# A helical minibinder on the loops of a HIRAN domain

The surface that the binder covered on its target, a bacterial HIRAN domain-containing protein, was made mostly of loops. Alanines, a leucine and a phenylalanine offered nonpolar contact, while exposed backbone groups, acidic side chains, a histidine and an arginine offered polar partners.

Target sequence: MSGEGAGTSAGLATILSHGGSLGTLGGASLSIPMPFESKIVLYESMRIAGTTHVPGIDDLVASMPEDAMLSFVREPGNLADEWAIRVEHEGRKLGFVPADRNEVLARLMDGGKTVRGELLDREKLGNWWKLHMEVSLVD

Starting sequence of the 90-residue minibinder: MSQKTIEKAIRVSREMAKEILTAPYEKIYELINAVEYMVDQVEDDEIQDKMIGFSFKAEMAAEKRDFSEETRKDLARRLNEIADELEKKR

Modelled complex:
């Protein structure tokens, strides 16, 4: 029922020219930006792999807010792993979703779902940034 | 790392070592990206150091446009050494 209700009011082809297009029908310059109102946590905590070899990562991590939103970018052409998912903050690479946990997420993304991360903590261990994120499916 | 991830890294490293001997210049960046991806998945400092060394040398070769047979053989040797070390972790 809940999905039906949201779909009905927002699924209409006609929408007011402006308004609360919640998970709904805002245009490209959204009338109401309501990010993450409808999210399902898929992983409460997941390590970001591969943070050691990112150019400029110290400055990038220092610039991120406490709950930084992290974008996932599919790399289906990655020679090492067709399920590769790069993790970014504002277009800059942080690392990857761990390869032993990426296939389900990659399949969701390839099926048109939006999956995002949210930074949980950051800790520098020697030359390595240990970063953890919450991973969610968002409407 | 998982044994599945180790097995894939070995196979990919061997395949790349063969490919780099004859690959066109543009391919080198894809190989570098794949090795950097594998660094992300490995939890062994010595193997990571070898992977980083490969990436550094490959990037230098790309910047200098040095794709001589000698350079290609060195890069292939590095990839095979990475695979050899990964096999020890199986």
């Amino acid at each position: 029922m809940s999905g039906e209700g949201a779909g009905t009011s927002a699924g209409l082809a006609t929408i007011l020219s402006h308004g609360g297009s919640l998970g709904t029908l805002g245009g490209a310059s959204l009338s109401i930006p309501m990010p993450f109102e409808s999210k399902i946590v898929l992983y409460e905590s997941m390590r970001i792999a591969g943070t050691t070899h990112v150019p400029g990562i110290d400055d990038l991590v220092a610039s991120m807010p406490e709950d930084a939103m992290l974008s996932f970018v599919r790399e289906p052409g990655n020679l090492a792993d067709e399920w590769a998912i790069r993790v970014e903050h504002e277009g800059r690479k942080l690392g990857f979703v761990p390869a032993d946990r990426n296939e389900v997420l990659a399949r969701l993304m390839d099926g048109g779902k939006t999956v995002r991360g949210e930074l949980l903590d950051r800790e520098k261990l020697g030359n390595w940034w240990k970063l953890h994120m919450e991973v969610s499916l968002v409407d | 790392m998982s044994q599945k991830t180790i097995e894939k890294a070995i196979r990919v490293s061997r395949e790349m070592a063969k490919e780099i001997l004859t690959a066109p210049y543009e391919k080198i960046y894809e190989l570098i990206n794949a090795v950097e991806y594998m660094v992300d998945q490995v939890e062994d400092d010595e193997i990571q150091d070898k992977m980083i060394g490969f990436s550094f040398k490959a990037e230098m070769a790309a910047e200098k446009r040095d794709f001589s047979e000698e350079t290609r053989k060195d890069l292939a040797r590095r990839l095979n050494e990475i695979a050899d070390e990964l096999e020890k972790k199986r």

However reasonable they look, the structures and binding effects described here were computed, not measured. A script chose the substitutions, and each variant was built on the running best and compared with it.

At the start, the binder met the target mainly through its first two helices. On helix 1, K8 formed a salt bridge with target D81. On helix 2, Y37 lay among target A80, D81, A84, F96 and A99, and Q41 hydrogen-bonded to the backbone of target A99.

## The edges of the interface and the helices behind it

The first variant combined A23V, N33M and F56G. Binder N33, on helix 2, had hydrogen-bonded to target E75, whereas A23 in a loop and F56 on helix 3 had no regular target partner. The modelled interaction got weaker, and the starting design was kept. The variant could not be placed reliably on the target. Losing the hydrogen bond may have mattered, but replacing phenylalanine with flexible glycine could also have unsettled helix 3.

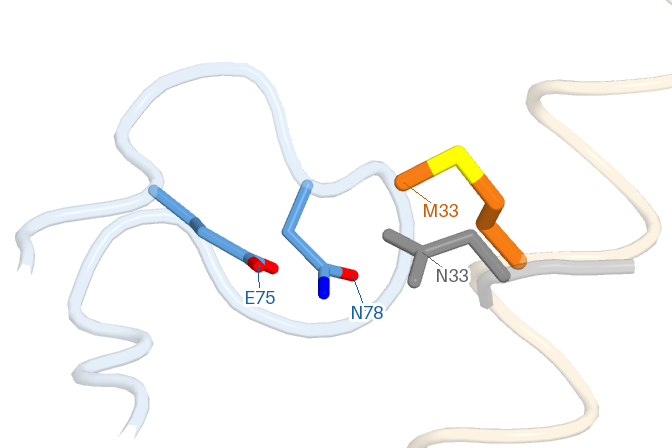
Binder N33M near target E75 and N78, with the old side chain in gray, the new one in orange and target residues in blue. Only one of the repeated predictions is pictured each time, with dashes for its possible hydrogen bonds; the text counts only contacts that most of the models share.

Next came K4R and T5V on helix 1, with E36W on helix 2. Binder K4 had made no lasting contact, T5 had brushed target A99 and D100, and E36 had grazed target K93. The result was a predicted gain, and this variant became the running best. Binder W36 rested against target H53, while V5 settled against target D100, which R4 just reached. Elsewhere, binder S2 gained a hydrogen bond to target D100, Q41 met target A49, and E43 formed a salt bridge with target R47. A broad tryptophan ring is a plausible partner for histidine, though no single substitution could be credited.

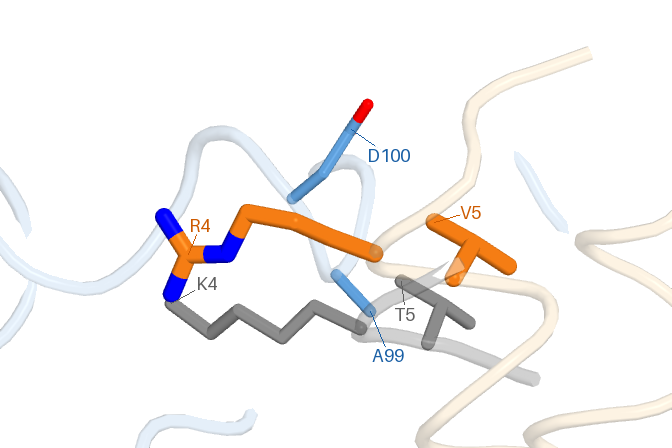
Binder T5V and K4R beside target A99 and D100.

N33E followed, at a binder position that no longer had a consistent target contact in the running best. The modelled interaction got stronger, and the substitution was carried forward. Binder E33 only skimmed target H53. Farther away, binder R4 now lay against target D100 and formed a salt bridge with target E103, and binder K8 pressed against target D81. A hydrogen bond from binder D40 to target T52 disappeared, as did the salt bridge from binder E43 to target R47. The benefit may have come from better seating of helix 1 more than from the glutamate's own contact.

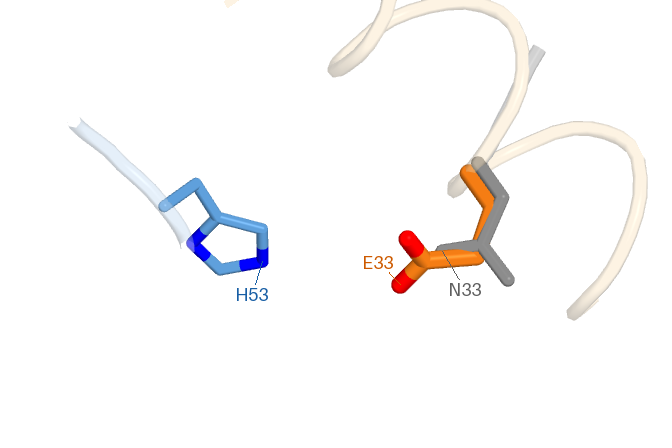
Binder N33E next to target H53.

K89L replaced a lysine near the end of binder helix 4 that had no sustained contact with the target. A large predicted loss followed, and the lysine stayed. The leucine found no partner either, yet binder R4 lost its close fit against target D100, and binder K8 lost a hydrogen bond to the backbone of target A99. The contacts did not explain how the effect reached helix 1.

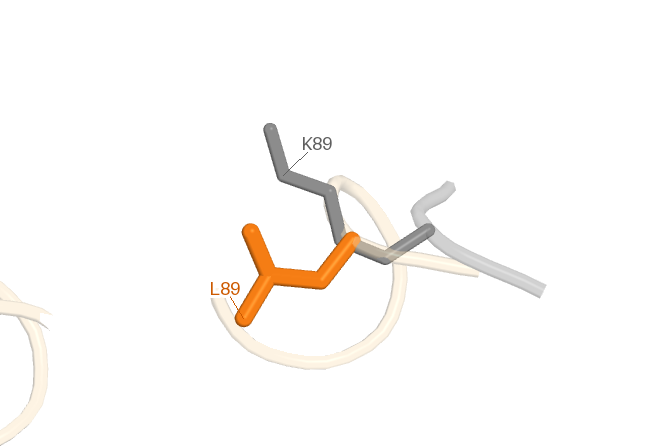
Binder K89L, with no target residue near enough to be drawn.

## Where helices 1 and 2 met the target loops

E30K, Y37F and D40E were made together on helix 2. Binder E30 had lightly touched target L79, and D40 had lain against target G50, hydrogen-bonding to the backbone there and at target T51. Binder Y37 had filled its site between target A80 and F96 while hydrogen-bonding to target D81. The modelled interaction got much weaker, and the variant was dropped. With no dependable placement, its contacts could not be read. Phenylalanine lacks the tyrosine hydroxyl, and glutamate may be too long to reproduce the aspartate's backbone bonds, so either could have contributed.

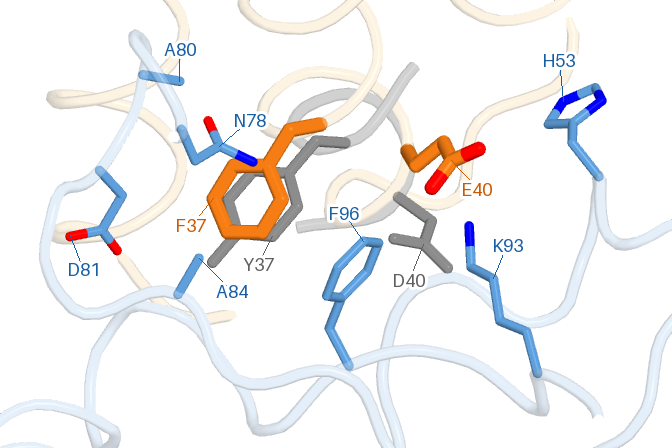
Binder Y37F and D40E among target H53, N78, A80, D81, A84, K93 and F96.

Another variant carried R4P, K27L and E33D. Binder R4 had engaged target D100 and E103, K27 on helix 2 had leaned on target L79, and E33 had just reached target H53. The predicted loss was large, so none was kept. Binder P4 retained only a glancing contact with target D100, and neither L27 nor D33 held a target partner. Proline cannot form the salt bridge and may have altered the start of helix 1, but the other substitutions also gave up contacts.

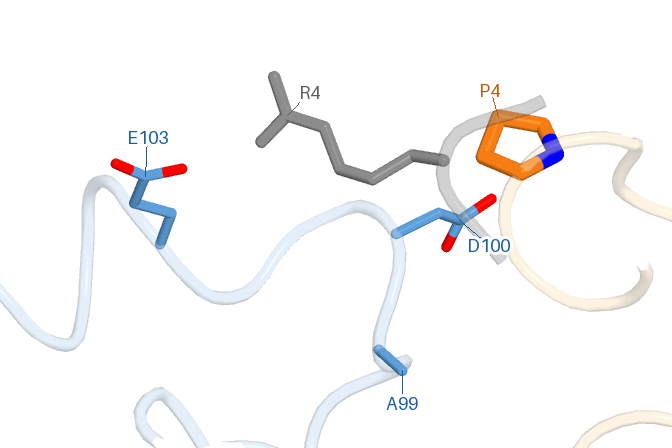
Binder R4P with target A99, D100 and E103.

On its own, E30Q removed the charge from the binder glutamate that grazed target L79. The modelled interaction was essentially unchanged, and the running best kept E30. Glutamine made the same faint contact, suggesting that the negative charge contributed little there.

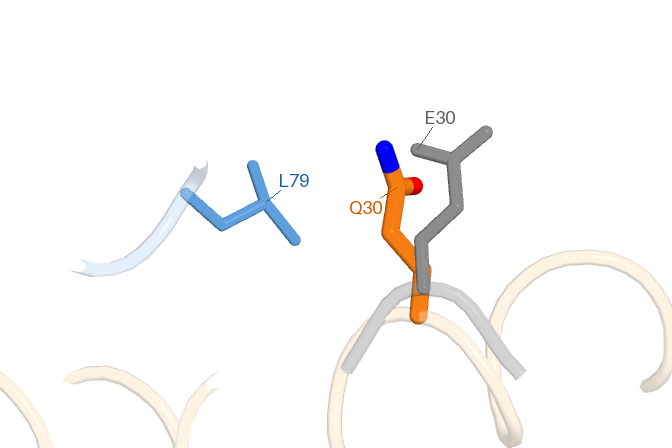
Binder E30Q beside target L79.

Q41R changed the helix 2 glutamine that sat against target A49 and A99 and hydrogen-bonded to the latter's backbone. This brought a large predicted loss and was discarded. The binder's position on the target became uncertain. Arginine is longer and charged, and it probably could not fit where the neutral amide had approached the backbone so closely.

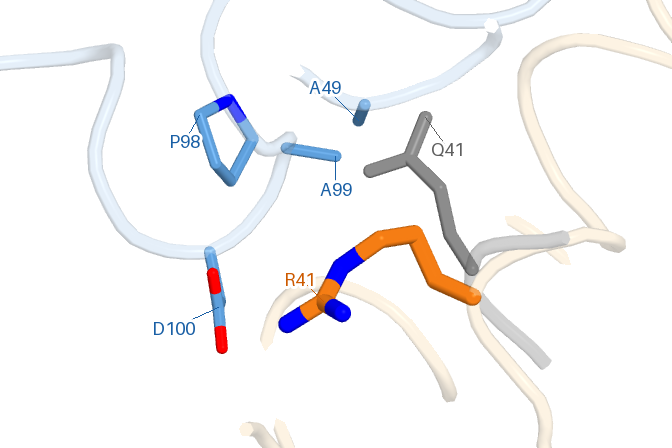
Binder Q41R, overlaid on the earlier design's pose, with target A49, P98, A99 and D100.

On helix 1, V12I enlarged by one carbon a side chain that rested on target A80. The modelled interaction got weaker, and valine was retained. Isoleucine reached target L79 as well as A80, so touching more of the target did not ensure a better prediction. Its added bulk may have kept neighbouring binder residues from settling as closely.

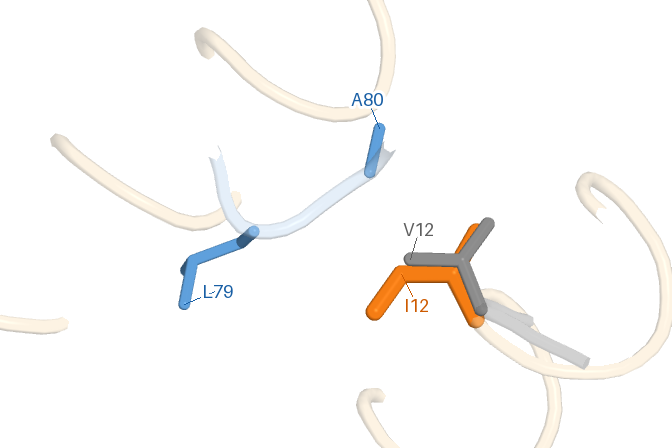
Binder V12I next to target L79 and A80.

Y37H put a smaller, more polar ring in place of the binder tyrosine that contacted target A80, D81, A84, F96 and A99. The predicted loss was large, and the running best stood. No trustworthy bound arrangement emerged. Histidine can form hydrogen bonds, but it probably could not both fill this largely nonpolar site and reach target D81.

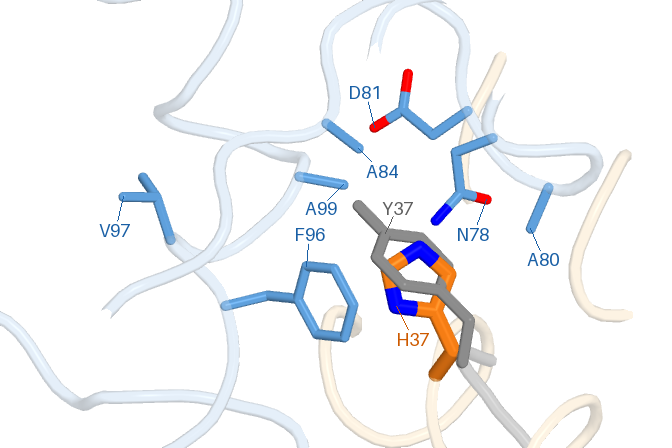
Binder Y37H among target N78, A80, D81, A84, F96, V97 and A99.

K18E, Y37F and Q41R were then combined. Binder K18, on helix 1, had no regular target contact, while Y37 and Q41 had hydrogen-bonded to target D81 and A99, respectively. The modelled interaction became far weaker, and the set was rejected. Once more the binder could not be positioned with confidence. Q41R had produced a similar result alone, so this variant did not reveal what removing the tyrosine hydroxyl would cost by itself.

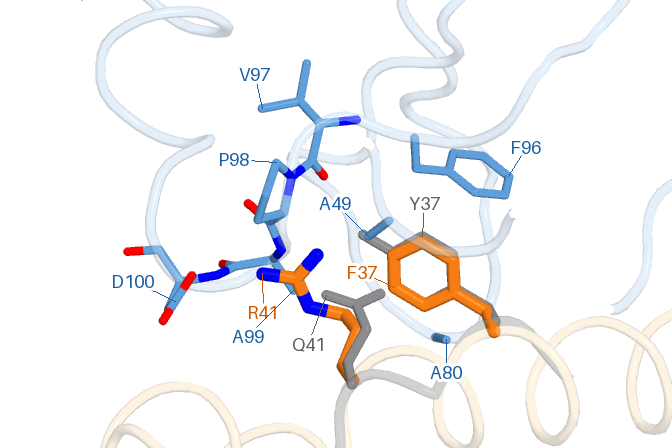
Binder Y37F and Q41R, overlaid on the earlier design's pose, with target A49, A80, F96, V97, P98, A99 and D100.

Y37R exchanged the same binder tyrosine, with its ring against target F96 and its hydroxyl at target D81, for a flexible, positively charged side chain. It too gave a large predicted loss and was not kept. The bound geometry was too uncertain to interpret. Although arginine could in principle pair with target D81, it was probably a poor replacement for an aromatic ring among alanines and a phenylalanine.

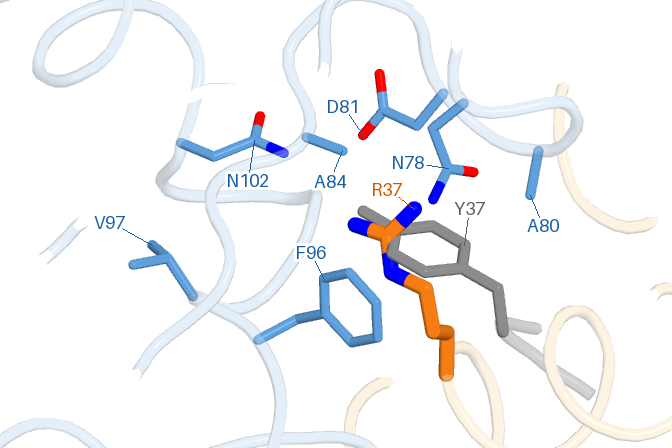
Binder Y37R among target N78, A80, D81, A84, F96, V97 and N102.

One position along helix 2, M38L altered a methionine that lay against target A80. The modelled interaction got stronger, making this variant the running best. Leucine kept that contact, while binder D40 gained a salt bridge with target R47 and binder Q41 lost its snug fit against target A99 but kept the backbone hydrogen bond. Leucine is less flexible than methionine and may have seated the helix a little differently.

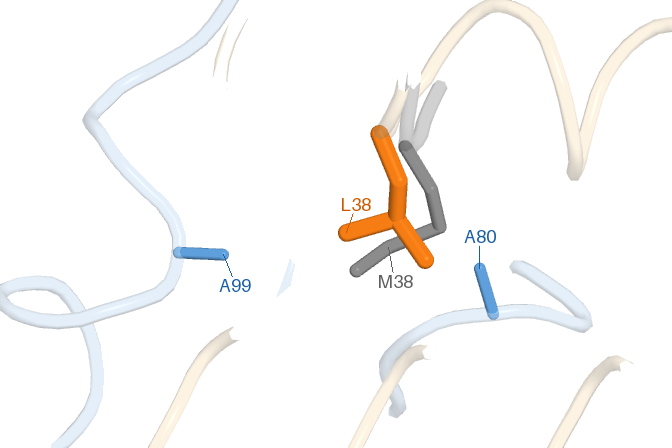
Binder M38L near target A80 and A99.

## Around the central patch and away from it

I52Y placed a tyrosine on binder helix 3. The isoleucine had touched target H53 in the starting design but had no persistent contact in the running best. The outcome was a predicted loss, and isoleucine stayed. Binder Y52 only brushed target T52. Binder E33 gained a hydrogen bond to target H53, and binder D40 gained contact with target G50 and a bond to the backbone of target T52. However, binder K8 lost its close contact and salt bridge with target D81 and its hydrogen bond to target N102. The binder may have tilted toward one side of the site at the expense of the other.

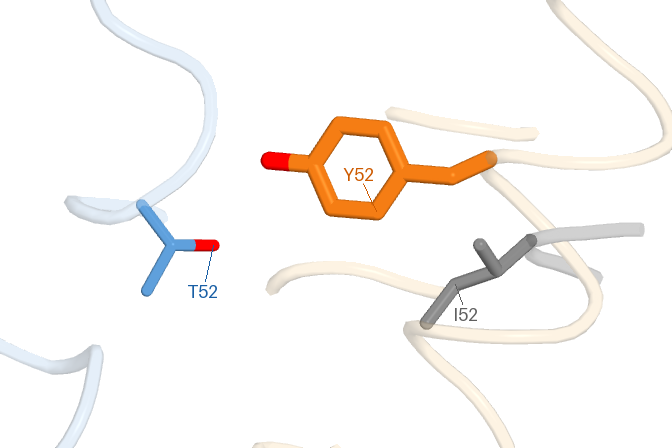
Binder I52Y beside target T52.

R11M replaced a helix 1 arginine that hydrogen-bonded to the backbone of target A80. The modelled interaction got much weaker, leaving the running best in place. Methionine made no lasting target contact, and binder K8 lost its bond to target N102. Because a methionine side chain cannot donate a hydrogen bond, the substitution probably removed a tether between helix 1 and the loop.

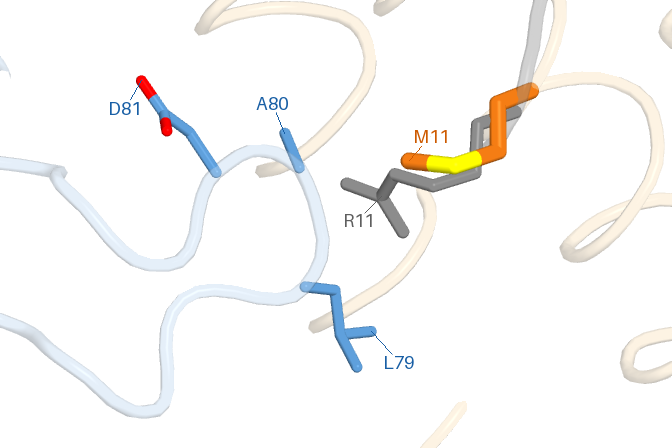
Binder R11M with target L79, A80 and D81.

R78Q changed an arginine on binder helix 4 that had no regular target partner. There was no appreciable predicted gain or loss, and it was not adopted. Glutamine likewise stayed out of the interface, which probably explained the tolerance.

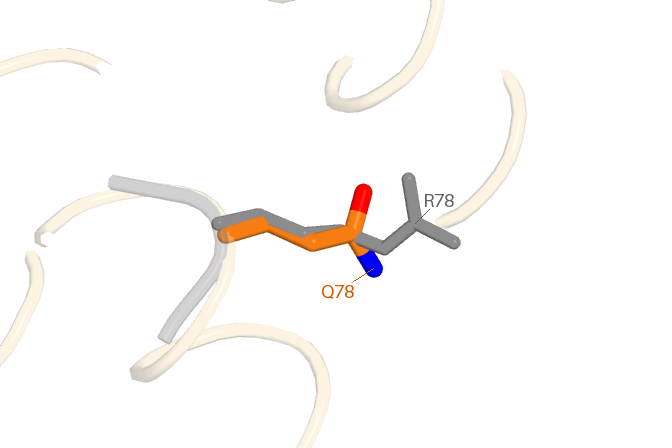
Binder R78Q, with no target residue close enough to be shown.

## The interface as a whole

The overall best design carried K4R, T5V, N33E, E36W and M38L. Its modelled interaction was much stronger than that of the starting design, and its interface was predicted with confidence.

Final sequence: MSQRVIEKAIRVSREMAKEILTAPYEKIYELIEAVWYLVDQVEDDEIQDKMIGFSFKAEMAAEKRDFSEETRKDLARRLNEIADELEKKR

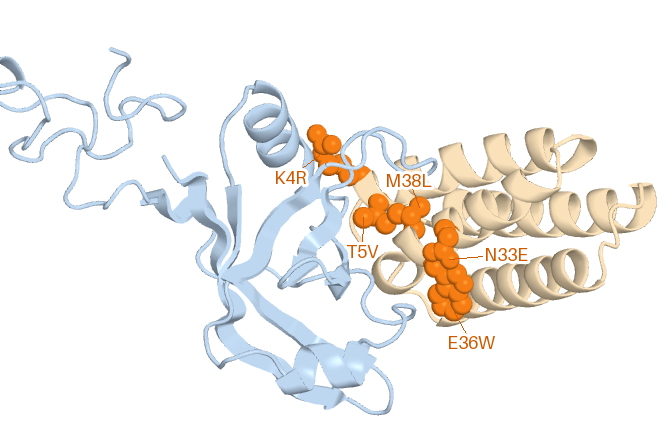
The whole final complex, with the target in pale blue, the binder in pale orange and side chains that differ from the start as orange spheres.

At the centre, the predictions favored a binder tyrosine at position 37, its ring among target A80, A84, F96 and A99 and its hydroxyl bonded to target D81 and N102. They also favored hydrogen bonds to exposed loop backbone, from binder Q41 to target A99 and from binder R11 to target A80. Modest nonpolar side chains covered target L79 and A80: binder V12, L31, A34 and L38, with valine preferred to isoleucine at 12 and leucine to methionine at 38.

Around that centre, the favored design set binder R4 and K8 against the acidic target residues E103 and D81, with binder S2 and V5 at target D100. Binder D40 paired with target R47, and binder W36 covered target H53. None of these binder positions was changed alone, so their individual worth was less certain. Glutamate was favored over asparagine at binder position 33, apparently for indirect reasons.

The predictions argued against histidine or arginine at binder position 37, arginine at 41, methionine at 11 and tyrosine at 52. They also suggested caution with proline or glycine in the helices, and with any substitution, even one outside the interface, that loosened the contacts of binder K8.